Varying a nanobody against a Bacillaceae acyl carrier protein

The surface this nanobody covered on its target, an acyl carrier protein from Bacillaceae, was mostly helical. It mixed exposed hydrophobic side chains with small polar ones and a scattering of charges, many of them acidic.

The target sequence was: MITSVQQSIIEVVAEILECEEQELSMGYRKEENDEWDSVNTLRMFTSIEAEFNVRLSMEQFLNVETIQDIVSLIEAEKHDH

The starting nanobody sequence was: EVQLVESGGGLVKPGGSLRLSCAASGFTLSDYLMAWFRQAPGKEREFVSAILTDGSTYYADSVKGRFTISRDNAKNSLYLQMNSLRAEDTAVYYCARAELYRRGGLYRPELYWGQGTLVTVSS

Here is the predicted structure of the unmutated complex.
């Protein structure tokens, strides 16, 4: 079962990478898509901070390898509130 | 009209220093996430450094300790101080503004780019 956080992240990533949501999963890796570069990673960072009203470590975000890594960063910040 | 104009690029020897400037007009620079990217010939544009609205700074691993991003709100300008330059730093450097707008129930990121300034590090 996919959570609302996971679904929202898939929507953001799909929009930025210009791909279909069904192509994405929690295990989807940055290396699988040439469009997942540092420019689009920054776009994801800004969009996700706004969508979830969280402050993320940019250093950690720039080093994520999968969509699950993004989800984990958000869940860690939401737990601290 | 939103404009970003980079300057300060040039030819420099390895180990040298340059200071890049980005003059912003049409908006208040401190209200946005501002960043430097660079693009070497035949490569993708890559992240160099960012300064967030709260003043926090971030750097790509390849430039940490050598480059410093800063801004001057009175001049509405962004800067990149580049020290200990290496041949692999040769690239066109771009100033960027991150903007969000809401469409379709999501925040949509946009990057506004300047025209770039060339940095060449060569013996």
């Amino acid at each position: 079962m996919i959570t609302s956080v996971q679904q929202s992240i898939i929507e953001v990533v799909a929009e930025i990478l210009e791909c279909e949501e069904q192509e994405l999963s929690m295990g989807y890796r940055k290396e699988e898509n040439d469009e997942w570069d540092s420019v689009n990673t920054l776009r994801m960072f800004t969009s996700i901070e706004a969508e979830f009203n969280v402050r993320l470590s940019m250093e950690q975000f720039l080093n994520v390898e999968t969509i699950q890594d993004i989800v984990s960063l958000i869940e860690a910040e939401k737990h601290d509130h | 009209e939103v404009q970003l104009v980079e300057s300060g690029g040039g030819l420099v020897k390895p180990g040298g220093s340059l200071r890049l400037s980005c003059a912003a007009s049409g908006f208040t620079l401190s209200d946005y996430l501002m960043a430097w990217f660079r693009q070497a010939p035949g490569k993708e544009r890559e992240f160099v450094s960012a300064i967030l609205t709260d003043g926090s700074t971030y750097y790509a691993d390849s430039v940490k300790g050598r480059f410093t991003i800063s801004r001057d709100n009175a001049k509405n300008s962004l800067y990149l101080q580049m020290n200990s330059l290496r041949a692999e730093d040769t690239a066109v450097y771009y100033c960027a503004r991150a903007e969000l707008y809401r469409r379709g129930g999501l925040y949509r990121p946009e990057l506004y780019w300047g025209q770039g300034t060339l940095v060449t590090v060569s013996s």

Every structure and binding outcome here was computed, and none was measured in the lab. Residues are numbered sequentially along each chain, without an antibody numbering scheme.

In the starting model, the binder's framework residues Phe37, Phe47 and Trp113, together with Leu33 in CDR1 and Ala50 and Tyr58 in CDR2, covered the target's Val39, Leu42, Met58 and Leu62. The third binding loop, CDR3, lay along the target helix running from Arg43 to Glu51 and reached over to its Glu15. Each step applied substitutions to the best binder so far, called the baseline, and was ranked against it.

With Y107H and P109E, the first step, the binder was predicted to hold the target less tightly. In its CDR3, Tyr107 had rested against the target's Ala50 and Glu51, with backbone hydrogen bonds to Ser47 and Glu51, while Pro109 had sat against the target's Ile16, Arg43 and Ser47. The variant could not be placed reliably, so its new contacts were unknown and neither substitution could be singled out. The starting design remained the baseline.

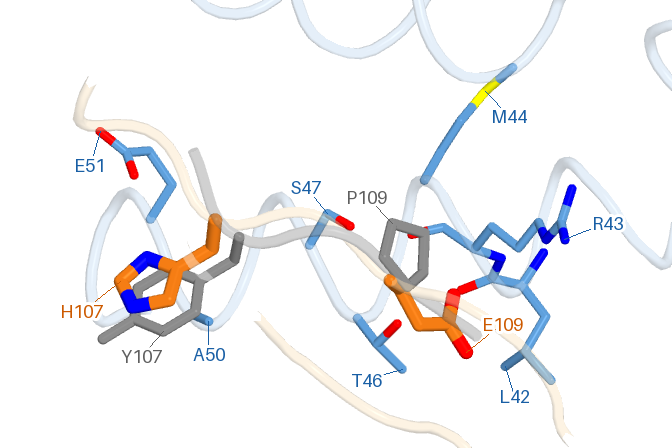
P109E and Y107H are shown with old side chains in gray and new ones in orange, beside target residues in blue, including Arg43, Ser47, Ala50 and Glu51. These views use one predicted model apiece and draw its polar contacts as dashes; the text follows the consensus of the predictions, so the two can differ.

The predicted outcome of L33P and L111I was a loss of binding. The binder's Leu33 had touched the target's Leu42, whereas Leu111 in CDR3 had only grazed the target's Val39, Leu42 and Arg43. Proline restricts the backbone and removes an amide hydrogen, so it may have distorted CDR1, but there was no dependable model in which to check. Both substitutions were dropped.

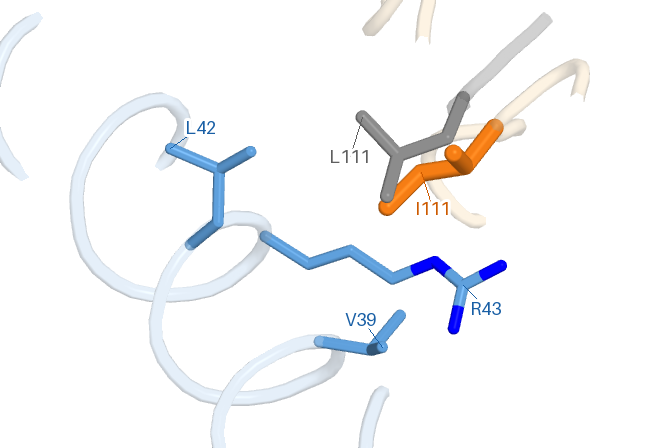
L111I is shown beside the target's Val39, Leu42 and Arg43.

For the L100W and Y107N variant, the computed interface was worse. The binder's Leu100 had leaned on the target's Thr46, where tryptophan may have been too bulky, and asparagine at position 107 removed the ring lying over the target's Ala50 and Glu51. The variant's position on the target was uncertain, leaving both explanations tentative, and the baseline stood.

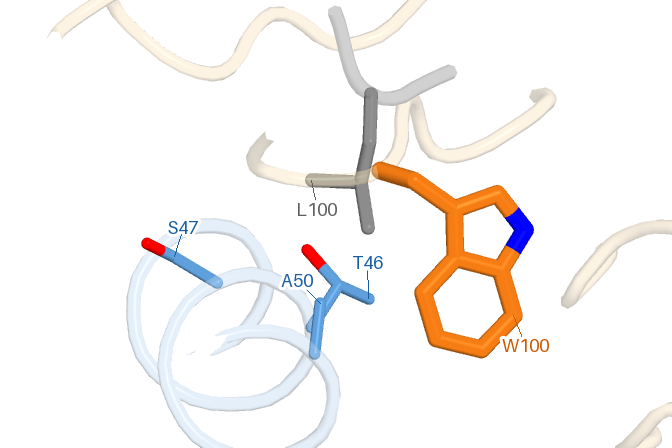
L100W is shown with the target's Thr46, Ser47 and Ala50.

The next step, L106R with Y107W, gave a binder predicted to be tighter than the baseline. Leu106 had only brushed the target's Glu11, Val12 and Glu51, but Arg106 formed a salt bridge with the target's Glu15, putting a positive charge in an acidic neighborhood. Trp107 kept the tyrosine's contacts while offering a broader ring. Either could have helped, and both were carried forward.

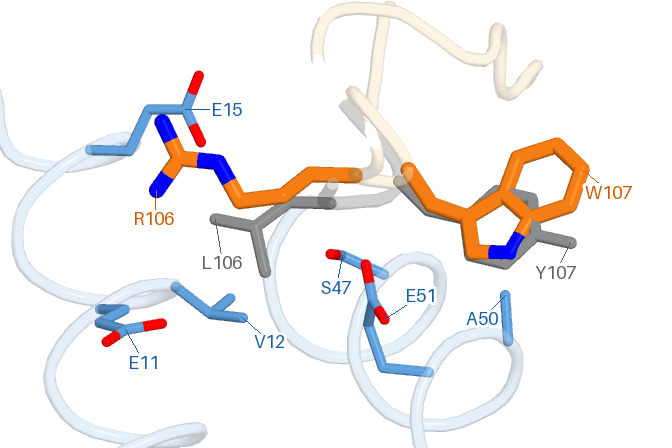
Y107W and L106R are shown among the target's Glu11, Val12, Glu15, Ser47, Ala50 and Glu51.

The binder with L33K and L100F was expected to bind far less avidly than this new baseline. The replaced leucines had met the target's Leu42 and Thr46, respectively. Lysine plausibly brought a charge into a greasy patch, and phenylalanine may have fitted poorly against the helix, though no trustworthy arrangement emerged to show either effect. Neither was kept.

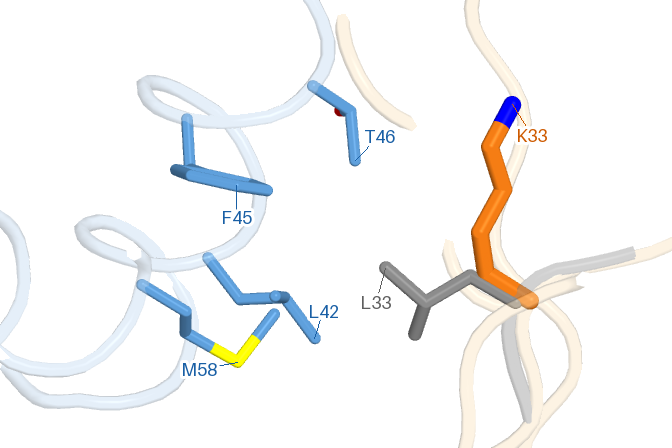
L33K, laid onto the earlier design's pose, is shown with the target's Leu42, Phe45, Thr46 and Met58.

With L52F and R108Y, the modelled binder appeared to bind much less tightly. Leu52 in CDR2 had nestled against the target's Met58, and Arg108 in CDR3 had formed a salt bridge with the target's Glu15. Crowding near the methionine or a large neutral ring at position 108 might have been responsible, but the complex was too uncertain to say. The baseline was unchanged.

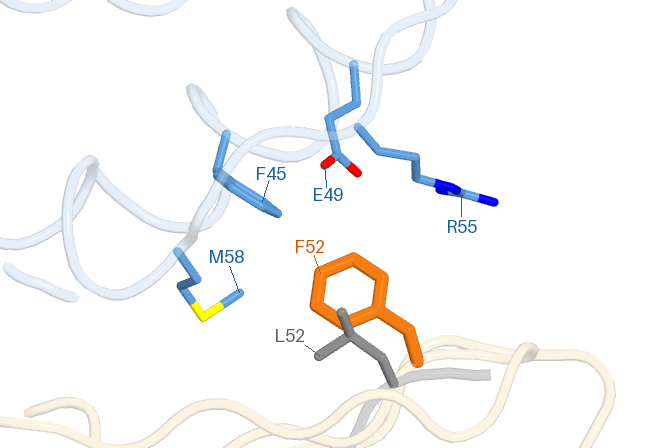
L52F is shown near the target's Phe45, Glu49, Arg55 and Met58.

The computed outcome of L29F and W107Y was a large loss. Leu29 in CDR1 had made no consistent contact with the target, and tyrosine at position 107 had earlier made the same contacts as tryptophan, so the contacts did not explain the result. Phenylalanine may have disturbed the binder's own loop structure, or the smaller ring at 107 may have mattered. The variant had no reliable placement and was set aside.

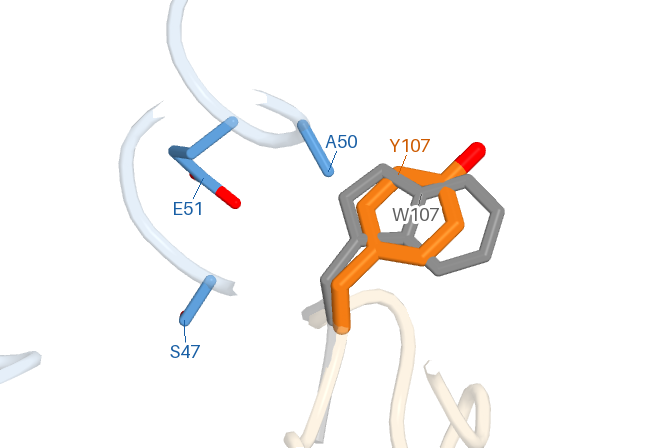
W107Y is shown against the target's Ser47, Ala50 and Glu51.

For the Y58R and L111Y variant, predicted binding was far worse. The binder's Arg58 still touched the target's Met58 but gave up the tyrosine's contact with Glu59. Tyr111 pressed against the target's Val39, Leu42 and Arg43, which leucine had only skimmed, and hydrogen bonded to the Val39 backbone. Meanwhile the binder's Trp107 lost the target's Glu51, and its Pro109 lost the target's Ser47. The larger side chain may have gained local contacts by displacing the rest of CDR3. Both substitutions were discarded.

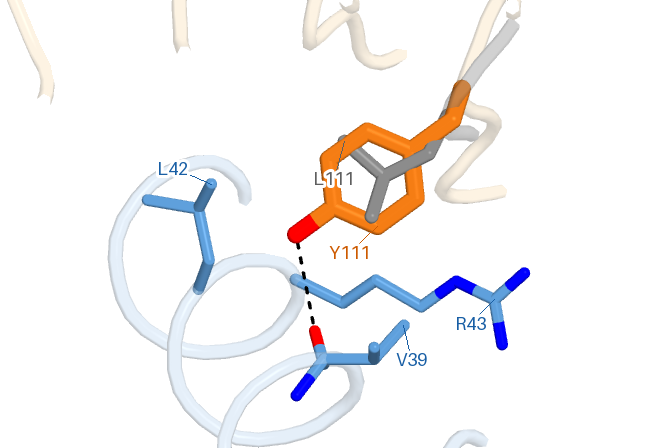
L111Y is shown with the target's Val39, Leu42 and Arg43.

Pairing Y58W with R108N gave a binder predicted to be looser than the baseline. Trp58 added the target's Ser57 to the existing contacts with Met58 and Glu59, while Asn108 lost the arginine's salt bridge and scarcely reached the target's Glu15. The cost could have come from the lost charge pair or the added bulk, and the baseline stayed as it was.

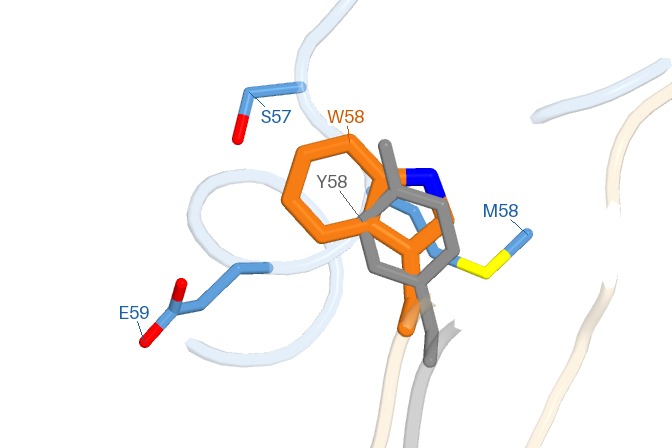
Y58W is shown beside the target's Ser57, Met58 and Glu59.

The binder with R103S and P109T was expected to bind more avidly than the baseline. Position 103 had no lasting target contact before or after. Pro109 had simply rested on the target, whereas Thr109 fitted against the target's Arg43 and Thr46, made backbone hydrogen bonds to Arg43 and Ser47, and bonded through its side chain to Thr46 and Ser47. Threonine has a hydroxyl and a backbone amide hydrogen that proline lacks, which probably suited this polar stretch, although it was not tested alone. The binder's Leu100 also gained the target's Ala50, while Trp107 lost its backbone bond to the target's Ser47. Both substitutions joined the baseline.

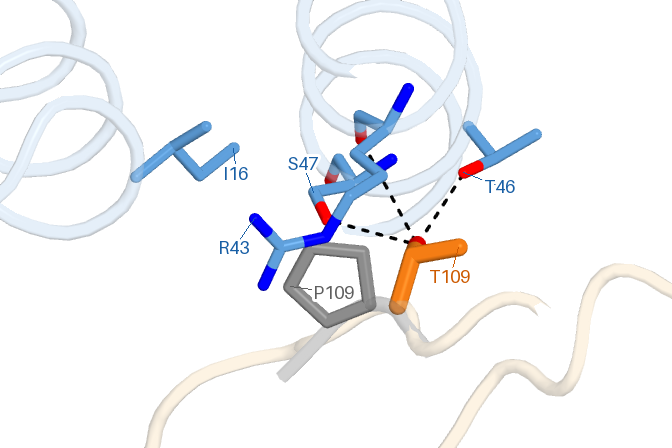
P109T is shown among the target's Ile16, Arg43, Thr46 and Ser47.

With T109D and E110K, the binder was predicted to grip far less tightly. Asp109 still touched the target's Arg43 and Thr46 and hydrogen bonded to Thr46, but the bonds to Arg43 and Ser47 were gone. The binder's Glu110 had formed a salt bridge with the target's Arg43, and Lys110, now sharing that arginine's charge, found no stable partner. A new contact between the binder's Arg45 and the target's Val39 apparently did not compensate, and the pair was dropped.

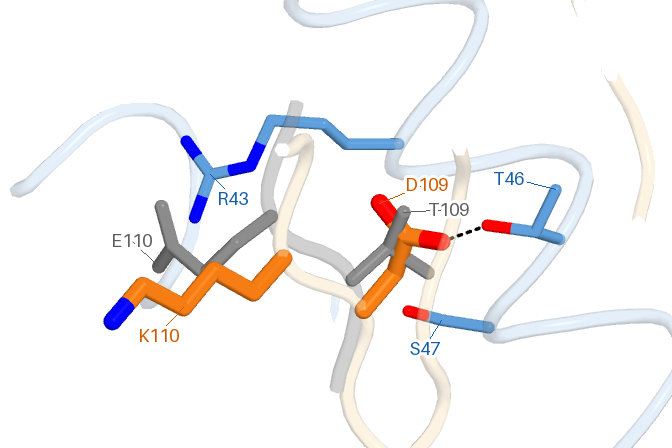
T109D and E110K are shown with the target's Arg43, Thr46 and Ser47.

The predicted outcome of Y58A and R108N was an improvement. The binder's Ala58 touched the target's Met58 and Glu59, where tyrosine in this baseline had reached only Met58. Asn108 traded the salt bridge with the target's Glu15 for a hydrogen bond to its Arg43. Elsewhere, the binder's Leu33 reached the target's Met58, Tyr59 made a backbone hydrogen bond to the target's Glu59, and Ser103 bonded to the target's Glu15. The binder's Asp61 also no longer sat near the like charge of Glu59.

Since R108N had fared worse alongside tryptophan at position 58, a small residue there may have let the surfaces settle closer. CDR3 had also changed in between, however, so the comparison did not isolate alanine. Both substitutions were carried forward.

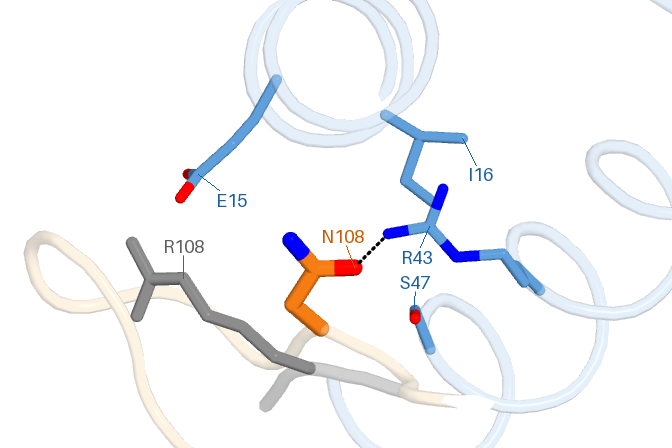
R108N is shown near the target's Glu15, Ile16, Arg43 and Ser47.

For the L33M and W107R variant, modelled binding was worse. Met33 kept the leucine's contacts and added the target's Phe45 and Thr46. Arg107, however, touched only the target's Ala50, losing the tryptophan's hold on Ser47 and Glu51 despite a charge complementary to the glutamate. The binder's Ser103 and Arg106 also let go of the target's Glu15 and Ser8, respectively. This suggested that a broad ring served position 107 better than a charge, and neither substitution was retained.

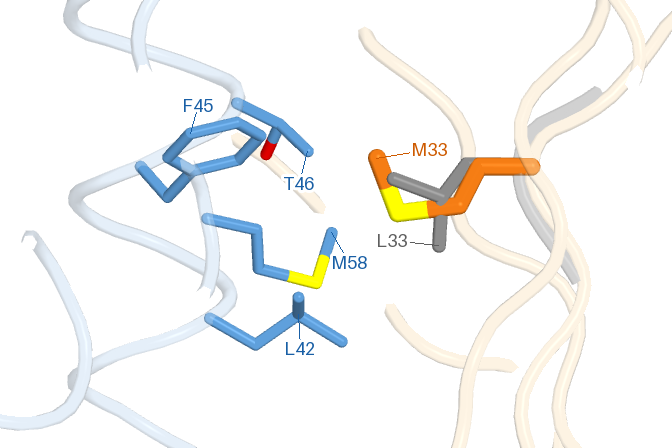
L33M is shown with the target's Leu42, Phe45, Thr46 and Met58.

T57K with T109V produced a binder computed to be looser than the baseline. Position 57 only grazed the target's Glu59 with either side chain. Valine is close to threonine in shape but has no hydroxyl, and although Val109 lay against the target's Arg43, Thr46 and Ser47, it kept only the backbone hydrogen bond to Arg43. The binder's Arg106 shifted from the target's Ser8 to Glu15, Ser103 lost that glutamate, and Trp107 regained a backbone bond to the target's Ser47. The missing hydroxyl seemed the likeliest cause, and the baseline held.

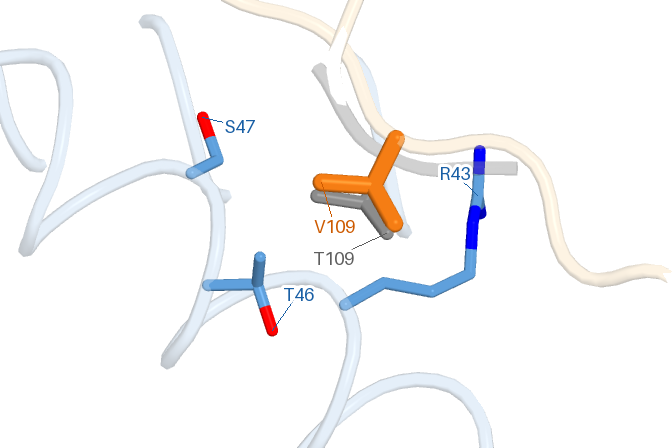
T109V is shown against the target's Arg43, Thr46 and Ser47.

The binder with R106N and T109E was expected to bind far less avidly than the baseline. Arg106 had touched the target's Ser8 and Val12 and formed salt bridges with its Glu11 and Glu51, while Asn106 made no persistent contact. Glu109 gained a salt bridge to the target's Arg43 but surrendered the threonine's hydrogen bonds, and the binder's Ser103 and Trp107 lost contacts too. The new charge pair seemingly could not replace that network, so the variant was set aside.

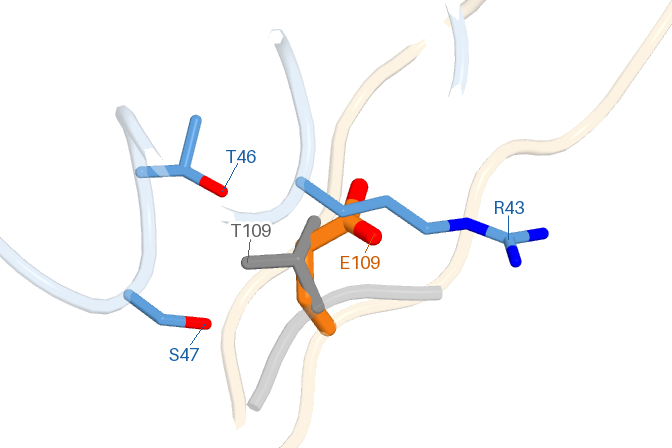
T109E is shown beside the target's Arg43, Thr46 and Ser47.

With D54I and L100F, the binder was predicted to bind much less tightly. Asp54 in CDR2 had formed a salt bridge with the target's Arg55, which isoleucine hardly reached. Phe100 kept the leucine's contact with the target's Thr46 but not with Ala50, and the binder's Ser103 and Arg106 again released the target's Glu15 and Ser8. Both the lost charge pair and a shifted CDR3 may have contributed. Neither substitution was kept.

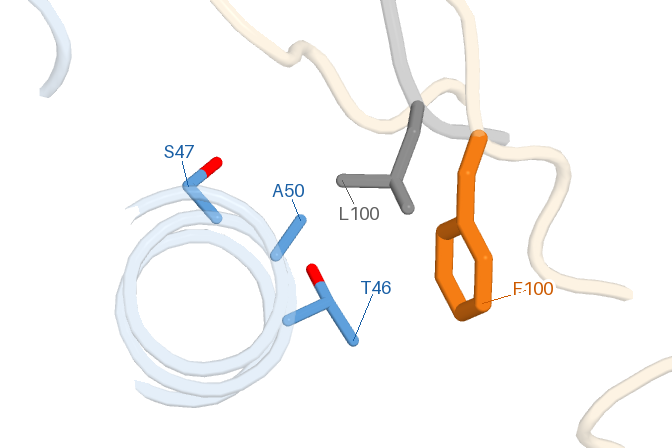
L100F is shown with the target's Thr46, Ser47 and Ala50.

The best design overall was the baseline set at the twelfth step, carrying Y58A, R103S, L106R, Y107W, R108N and P109T. It ranked far above the start in predicted binding, and its interface was modelled with confidence.

Its sequence was: EVQLVESGGGLVKPGGSLRLSCAASGFTLSDYLMAWFRQAPGKEREFVSAILTDGSTAYADSVKGRFTISRDNAKNSLYLQMNSLRAEDTAVYYCARAELYRSGGRWNTELYWGQGTLVTVSS

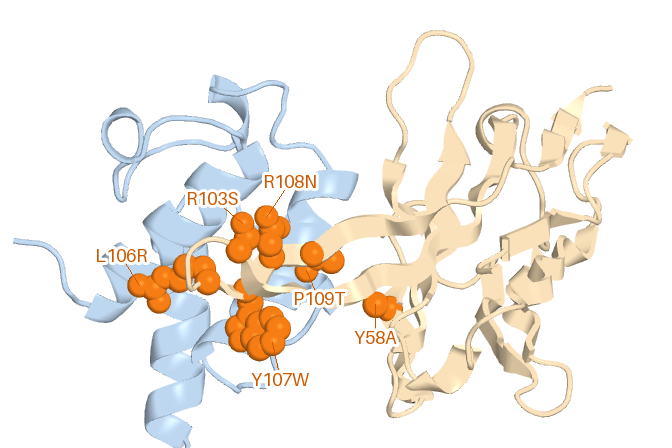
The whole final complex is shown with the target in pale blue, the binder in pale orange and the side chains that differ from the start as orange spheres.

Against this target, the predictions favored a binder that combined hydrophobic cover with a closely fitted CDR3. The binder's Leu33, Phe37, Phe47, Ala50, Leu52 and Trp113 covered the target's Val39, Leu42, Met58 and Leu62, with a small alanine at binder position 58 alongside. Its Asp54 and Lys64 paired with the target's Arg55 and Glu59. In CDR3, the favored set was leucine at 100, a positive arginine at 106 among the target's glutamates, a broad tryptophan ring at 107, and threonine at 109 to hydrogen bond with the helix, supported by the small polar Ser103 and Asn108.

Because substitutions came in pairs, the preferences at single positions remained inferences. The predictions disfavored variants with aromatic bulk at binder positions 52, 100 or 111, tryptophan or arginine at 58, an acid or valine at 109, or replacements for Leu33 and Trp107. They also disfavored those that removed the charges at 54 and 106 or reversed the one at 110. Extra contacts from a larger side chain tended not to pay when CDR3 lost its hold elsewhere.